# Shaping a minibinder against UbiX

Our target is UbiX, a bacterial flavin prenyltransferase.

Target sequence: MSVKKRKIIIAITGASGSIYAKLLLDTLSTFQNIEVGVLLSDNAKIVWKTELENENYNNYPFTFYNKNDFNAPFASGSANYDTMVIIPCSMGTLGRVAHGISNDLLTRAADVILKERRKLILVARETPYSLIHINNMKLVTEAGGIICPATPSFYSQPKTIEEVAKTVVDRVLDLMGIENDTYRWGS

We begin with a helical minibinder of 86 residues.

Starting sequence: GGRRRRRRERRQVADDVMELLQDMGDINDEQERRLREALDAVVDNDDDEAAIEELADEIREVFPGEDPEFVESVVNYALKALRAIR

Co-folded model of the target and the binder:
């Protein structure tokens, strides 16, 4: 079967919520017809180690890119990556994306996705929000990005931390256009 | 009042710029102190060219590998946020 492989970028930044990134990567690793490029900021590695108590963030069958590797295919629009997810998205990363400050591979990839009119999903995690945070979310939305805050839902009556966090990841998977056999909100 | 709320909002800008810079990588305690002092000076008077240049210099010193355009962009991010508050 010559089914076209989807090409997806997953970026992990230093906001609280490494569990969201872990659950998304775990889920994506079960799929056969996707190619995943993964980026972690330096702070993401620190937060992951703190919250999940391991350094297993690169133990996946995906391609991992250094934050300064501008030879990565998705540094160019011609590589046809159709979706980028920043999960969790720190407010500093949101600010750089909102204002076109494209000084590393992560922010360059986001800029390319936006200019090519492809799907950019930011799983924003912060509390409370400052006015600048809110204005940056507005700017990203105006540019065609999707703000998908890391806010769990409880309609499914989750019983574990993982189930609570999965409600956010399931929404992200829906936005990515990836079919998932688990609970769907509103269905 | 509005004067006290505006001062709080302007000081929040310094925190948000620092947050943007810290997102890029490790900033040690002395670098953070110097950046915050430079940011505070711009918060106090966003028309003070000397304060603005000092902020640019401190950013350049912390991130010497970054292009001049990066430094200018961060400074402009701060100034836009402050001037929107008036």
């Amino acid at each position: 079967m010559s089914v076209k492989k989807r090409k997806i970028i997953i970026a992990i930044t230093g906001a609280s919520g490494s569990i969201y990134a872990k659950l998304l990567l775990d889920t994506l690793s079960t799929f056969q017809n996707i190619e995943v490029g993964v980026l972690l900021s330096d702070n993401a590695k620190i937060v992951w180690k703190t919250e999940l108590e391991n350094e297993n963030y690169n133990n996946y069958p995906f391609t991992f890119y250094n934050k300064n590797d501008f030879n990565a295919p998705f540094a160019s629009g011609s590589a046809n990556y159709d979706t980028m997810v920043i999960i969790p998205c720190s407010m500093g990363t949101l600010g750089r994306v909102a204002h076109g400050i494209s000084n590393d591979l992560l922010t360059r990839a986001a800029d390319v996705i936006l200019k090519e009119r492809r799907k950019l999903i930011l799983v924003a995690r912060e509390t409370p929000y400052s006015l600048i945070h809110i204005n940056n979310m507005k700017l990203v939305t105006e540019a065609g990005g999707i703000i998908c805050p890391a806010t769990p839902s409880f309609y499914s009556q989750p019983k574990t931390i993982e189930e609570v966090a999965k409600t956010v990841v399931d929404r992200v998977l829906d936005l990515m256009g990836i079919e998932n056999d688990t609970y769907r909100w509103g269905s | 009042g509005g004067r006290r709320r505006r001062r709080r909002e302007r000081r929040q800008v310094a925190d948000d710029v620092m947050e943007l810079l810290q997102d890029m990588g490790d900033i040690n305690d002395e670098q953070e102190r110097r950046l915050r002092e430079a940011l505070d000076a711009v918060v106090d008077n966003d028309d003070d060219e000397a304060a603005i240049e000092e902020l640019a210099d401190e950013i350049r010193e912390v991130f010497p590998g970054e292009d001049p355009e990066f430094v200018e962009s961060v400074v402009n991010y701060a100034l836009k946020a402050l001037r929107a508050i008036r």

The site on the target includes a stretch from S90 to N103, with a helix carrying G92, T93, G95, R96 and H99. Nearby lie N43, the loop residues E126 and S130, and a helix carrying I132, H133 and N136. The binder meets this surface mainly with helices 1 and 4.

Nothing here is measured in a lab: structures and outcomes alike are computed predictions. Each variant is compared with the parent, the best design so far.

## 1. Position 24

We start with M to V at position 24, in binder helix 1, where methionine rests against the target's R96 and N103. The variant is a better predicted binder and becomes the parent. Valine keeps R96 and lets go of N103. Perhaps a compact side chain suits this spot because it has less flexibility to lose.

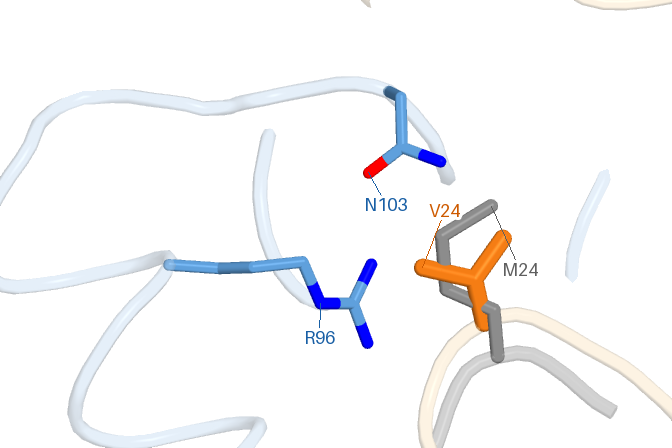
M to V at position 24 beside target R96 and N103, with the old side chain gray, the new one orange and target residues blue. Only one of the repeated predictions is pictured each time, with dashes for its possible hydrogen bonds; the text follows the consensus of the predictions, so the two can differ.

## 2. Positions 20 and 80

Next come L to I at position 20 and K to R at position 80. The leucine, in helix 1, lies against target G95 and R96; the lysine, in helix 4, has no steady contact. This is a far poorer predicted binder. No reliable pose emerges, and this pair alone cannot tell us which mutation is responsible.

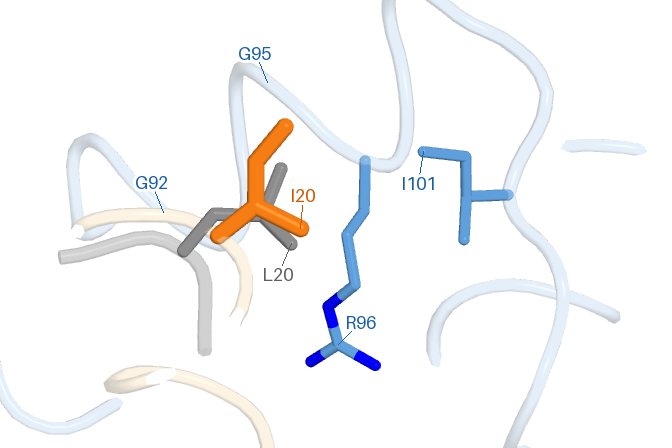
L to I at position 20, with target G92, G95, R96 and I101.

## 3. Positions 13 and 74

Now take V to T at position 13, which touches target I132 from helix 1, and V to M at position 74, which grazes I101 from helix 4. The result is a much poorer predicted binder, with no dependable placement. Threonine puts a hydroxyl near a hydrophobic partner and methionine needs more room; either could be the trouble.

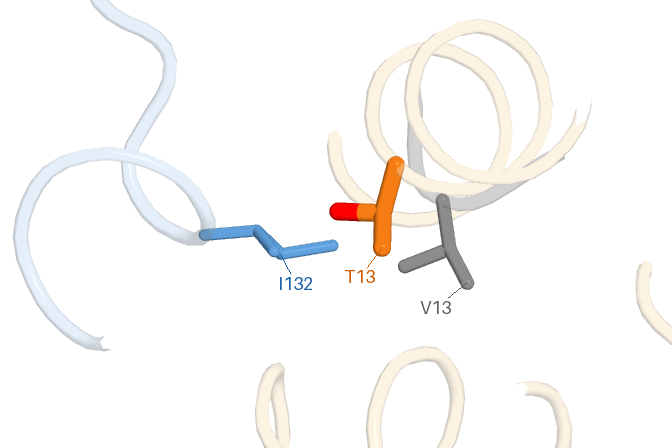
V to T at position 13, laid onto the parent's pose beside target I132.

## 4. Positions 19 and 23

Here helix 1 receives E to D at position 19 and D to Q at position 23. E19 hydrogen-bonds to target H133, close to the like-charged E126. D23 nestles against G92 and T93, hydrogen-bonds to S90 and T93, including the latter's backbone, and forms a salt bridge with R96.

We get a far poorer predicted binder, and its pose is uncertain. Plausibly the shorter acid cannot reach H133, or neutral glutamine cannot sustain the network around R96.

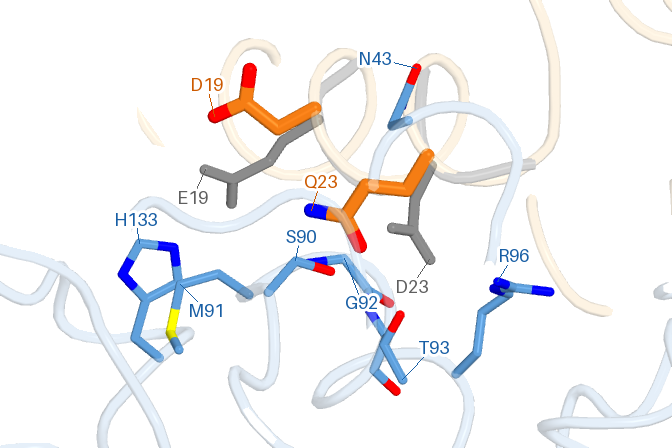
E to D at position 19 and D to Q at position 23, laid onto the parent's pose near target S90, T93, R96 and H133.

## 5. Position 20

Consider L to I at position 20 alone, at the contact with target G95 and R96. By itself, it makes a far poorer predicted binder. Isoleucine touches the same two residues, so the contacts offer no explanation. This mutation could, though, account for the result of variant 2.

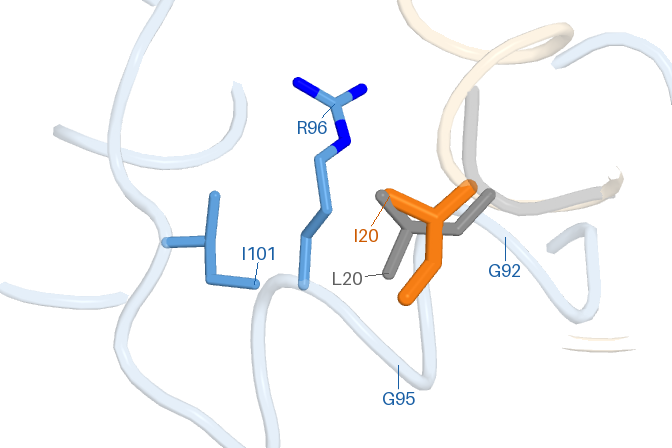
L to I at position 20, near target G95 and R96.

## 6. Positions 73 and 80

In helix 4, we have S to D at position 73 and K to R at position 80. Serine touches target I101, while lysine has no regular partner. Together they give a better predicted binder, our new parent. D73 stays against I101, and R80 gains a hydrogen bond to target H99. Arginine's reach and extra donors may explain the gain, but neither mutation is tested alone.

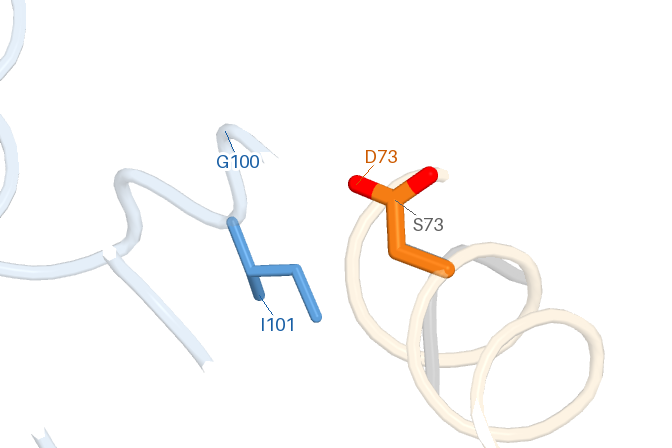
S to D at position 73, beside target G100 and I101.

## 7. Position 22

What about Q to M at position 22? This helix 1 residue has a backbone hydrogen bond with target N43. The variant is a comparable predicted binder, so the parent stays. The bond survives, as we might expect when it does not rely on the glutamine side chain.

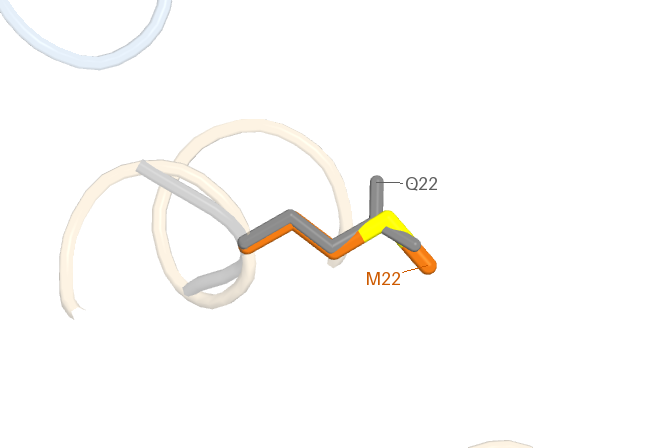
Q to M at position 22, with no target residue close enough to draw.

## 8. Positions 19 and 77

This variant combines E to D at position 19 with Y to H at position 77. Besides bonding to target H133, E19 now touches M91. Y77, in helix 4, lies against G95, H99 and I132 and hydrogen-bonds to N136.

Out comes a much poorer predicted binder, without a trustworthy pose. Both replacements are shorter and may fall short of their partners; we cannot separate their effects.

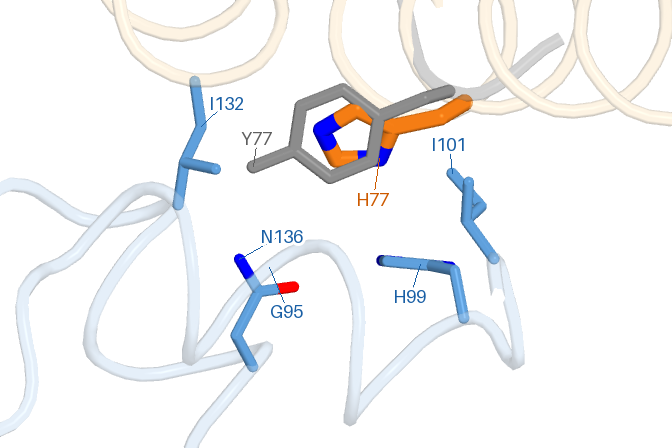
Y to H at position 77, among target G95, H99, I101, I132 and N136.

## 9. Position 19

Now we try E to I at position 19, replacing the acid that contacts target M91 and H133 and sits near E126. It is a far poorer predicted binder. Isoleucine merely brushes G92. Apparently, losing the H133 bond and M91 contact costs more than any relief from charge repulsion.

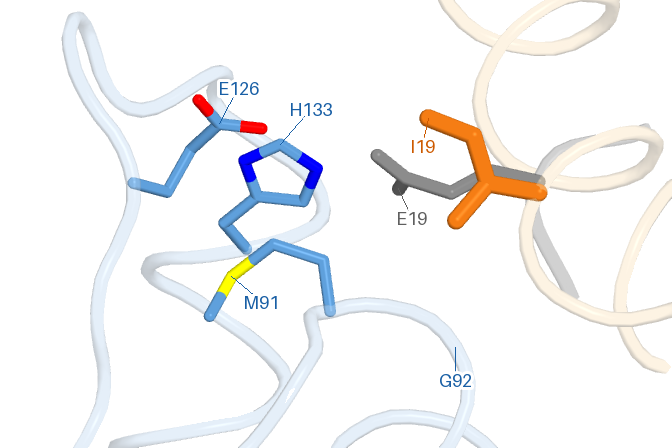
E to I at position 19, with target M91, G92, E126 and H133.

## 10. Positions 16 and 19

Next, D to E at position 16 joins E to I at position 19. D16, in helix 1, hydrogen-bonds to target S130 and H133 and touches I132; E19 also bonds to H133. Again we have a far poorer predicted binder.

E16 keeps I132 and H133 but loses S130, while I19 only skims G92. Binder Q12, L20 and D23 also lose packing against S130, G95 and T93, respectively. A longer acid at 16 does not seem to replace the one at 19.

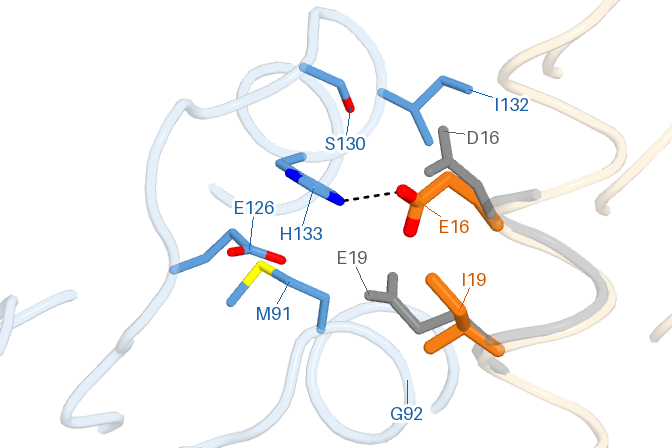
D to E at position 16 and E to I at position 19, near target M91, S130, I132 and H133.

## 11. Positions 22 and 23

Here are Q to N at position 22, the backbone link to target N43, and D to A at position 23, the partner of S90, T93 and R96. The pair yields a much poorer predicted binder that cannot be placed reliably. Since position 22 tolerates methionine, suspicion falls on the alanine, which offers neither charge nor side-chain hydrogen bonds.

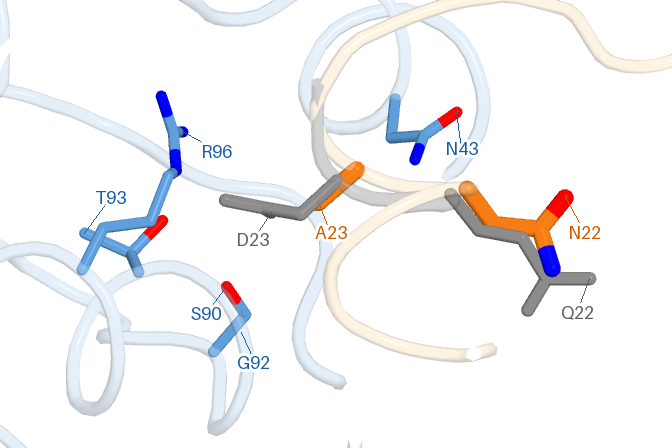
Q to N at position 22 and D to A at position 23, laid onto the parent's pose near target N43, S90, T93 and R96.

## 12. Positions 20 and 29

We pair L to I at position 20, against target G95 and R96, with D to A at position 29, a helix 2 residue with no steady target contact. This one is a poorer predicted binder. I20 keeps both contacts and A29 makes none, leaving the drop unexplained, though variant 5 points toward the isoleucine.

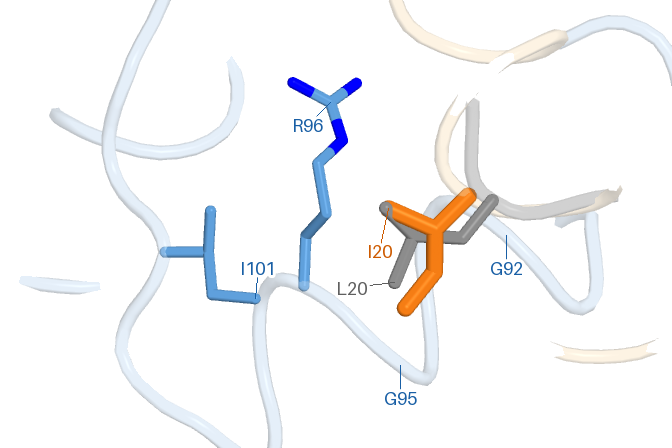
L to I at position 20, facing target G92, G95, R96 and I101.

## 13. Positions 16 and 81

Now come D to A at position 16 and A to L at position 81, in helix 4. Both original residues touch target I132, and D16 also hydrogen-bonds to S130 and H133. The variant is a better predicted binder and takes over as parent.

A16 gives up those bonds, and both new residues touch I132. Elsewhere, binder Y77 picks up I101 and L20 loses G95. A more hydrophobic surround probably suits I132, although we cannot credit either mutation separately.

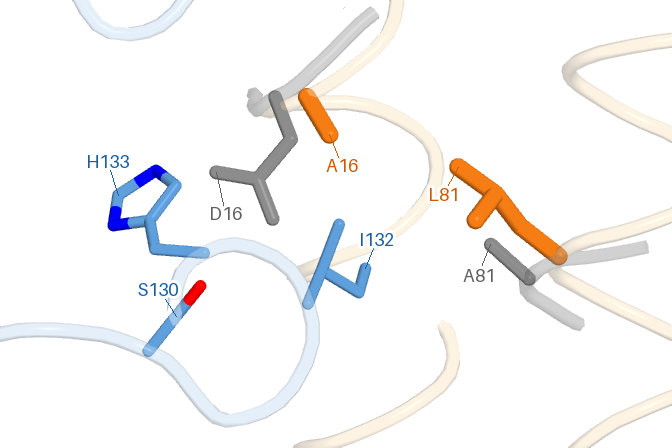
D to A at position 16 and A to L at position 81, with target S130, I132 and H133.

## 14. Positions 20 and 27

On this parent we make L to I at position 20, where leucine now touches only target R96, and I to L at position 27, a loop residue without a steady partner. We get about as good a predicted binder, and keep the parent.

I20 touches G92 and R96, L27 stays uninvolved, and binder E19 gains packing against M91 and H133. The new parent may sit slightly differently, making room for isoleucine's branch near the backbone.

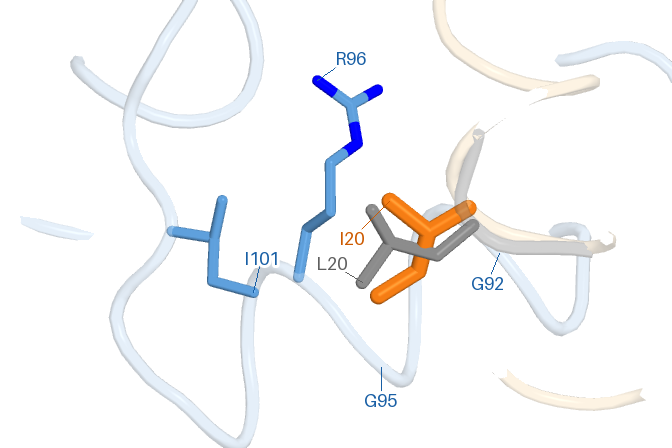
L to I at position 20, near target G92 and R96.

## 15. Position 26

Take D to E at position 26, in a binder loop that grazes target N43. The variant is neither a better nor a poorer predicted binder. Glutamate makes no steady contact, suggesting that the light touch contributes little.

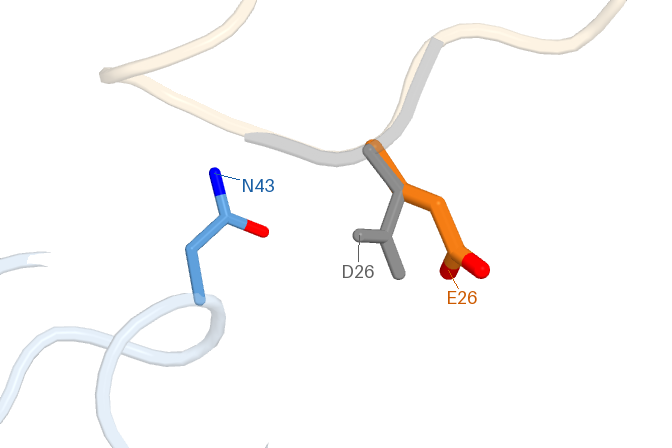
D to E at position 26, near target N43.

## 16. Positions 20 and 51

Here L to I at position 20, beside target R96, comes with A to L at position 51, in helix 3, which has no regular target contact. As a predicted binder, it roughly matches the parent and is not carried forward. I20 adds G92, binder E19 packs against H133, and L51 finds no partner. Tolerance of isoleucine again seems to depend on the surrounding design.

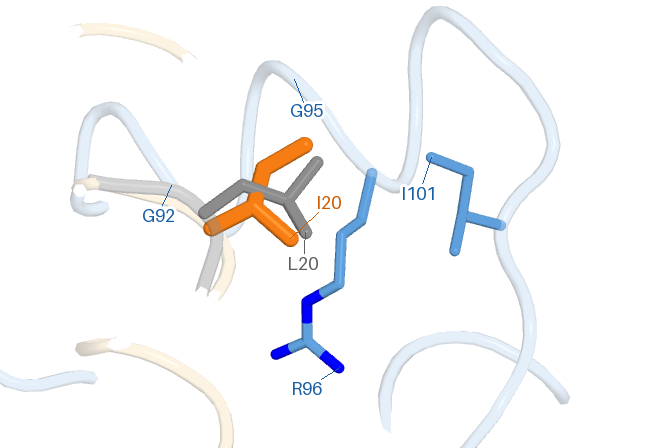
L to I at position 20, with target G92, G95, R96 and I101.

## 17. Position 68

We turn to P to D at position 68, a helix 4 residue with no steady target contact. This gives a similar predicted binder, and the parent stands. Aspartate does not engage the target either, which likely explains the indifference.

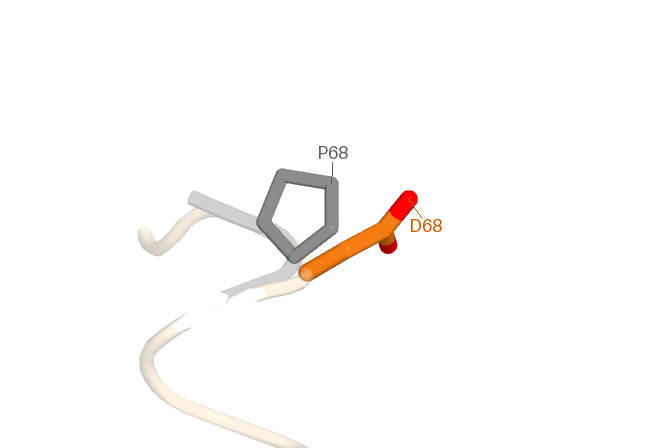
P to D at position 68, with no target residue near enough to show.

## What the predictions favor

The best design is variant 13, a far better predicted binder than the start, with a confidently modelled interface. It carries A16, V24, D73, R80 and L81.

Final sequence: GGRRRRRRERRQVADAVMELLQDVGDINDEQERRLREALDAVVDNDDDEAAIEELADEIREVFPGEDPEFVEDVVNYALRLLRAIR

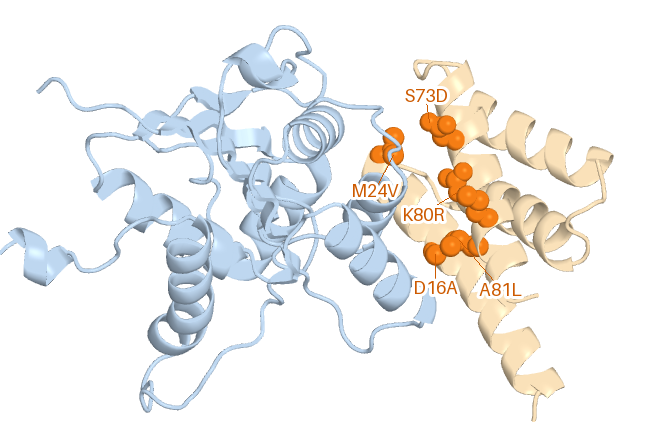
The final complex, with the target pale blue, the binder pale orange and side chains changed from the start as orange spheres.

So what does UbiX want? On binder helix 1, the predictions favor two acids: E19 reaching target H133, and D23 engaging S90, T93 and R96. Every variant replacing either fares far worse, though only position 19 is changed alone. Beside R96, they favor compact valine at 24 and leucine at 20; isoleucine at 20 is harmful or neutral, depending on context.

Around target I132, they favor nonpolar side chains, with A16 and L81 arriving together. Binder Y77 lies against H99 and I101 and bonds to N136, while R80, introduced with D73, bonds to H99. Binder F70 and D73 cover I101, and E66 bonds to N103.

The mutations tried at 22, 26 and 68 make little difference. The predictions argue against shortening E19 or making it hydrophobic, removing the charge at 23, or shrinking Y77, with the caution that most of those mutations come in pairs.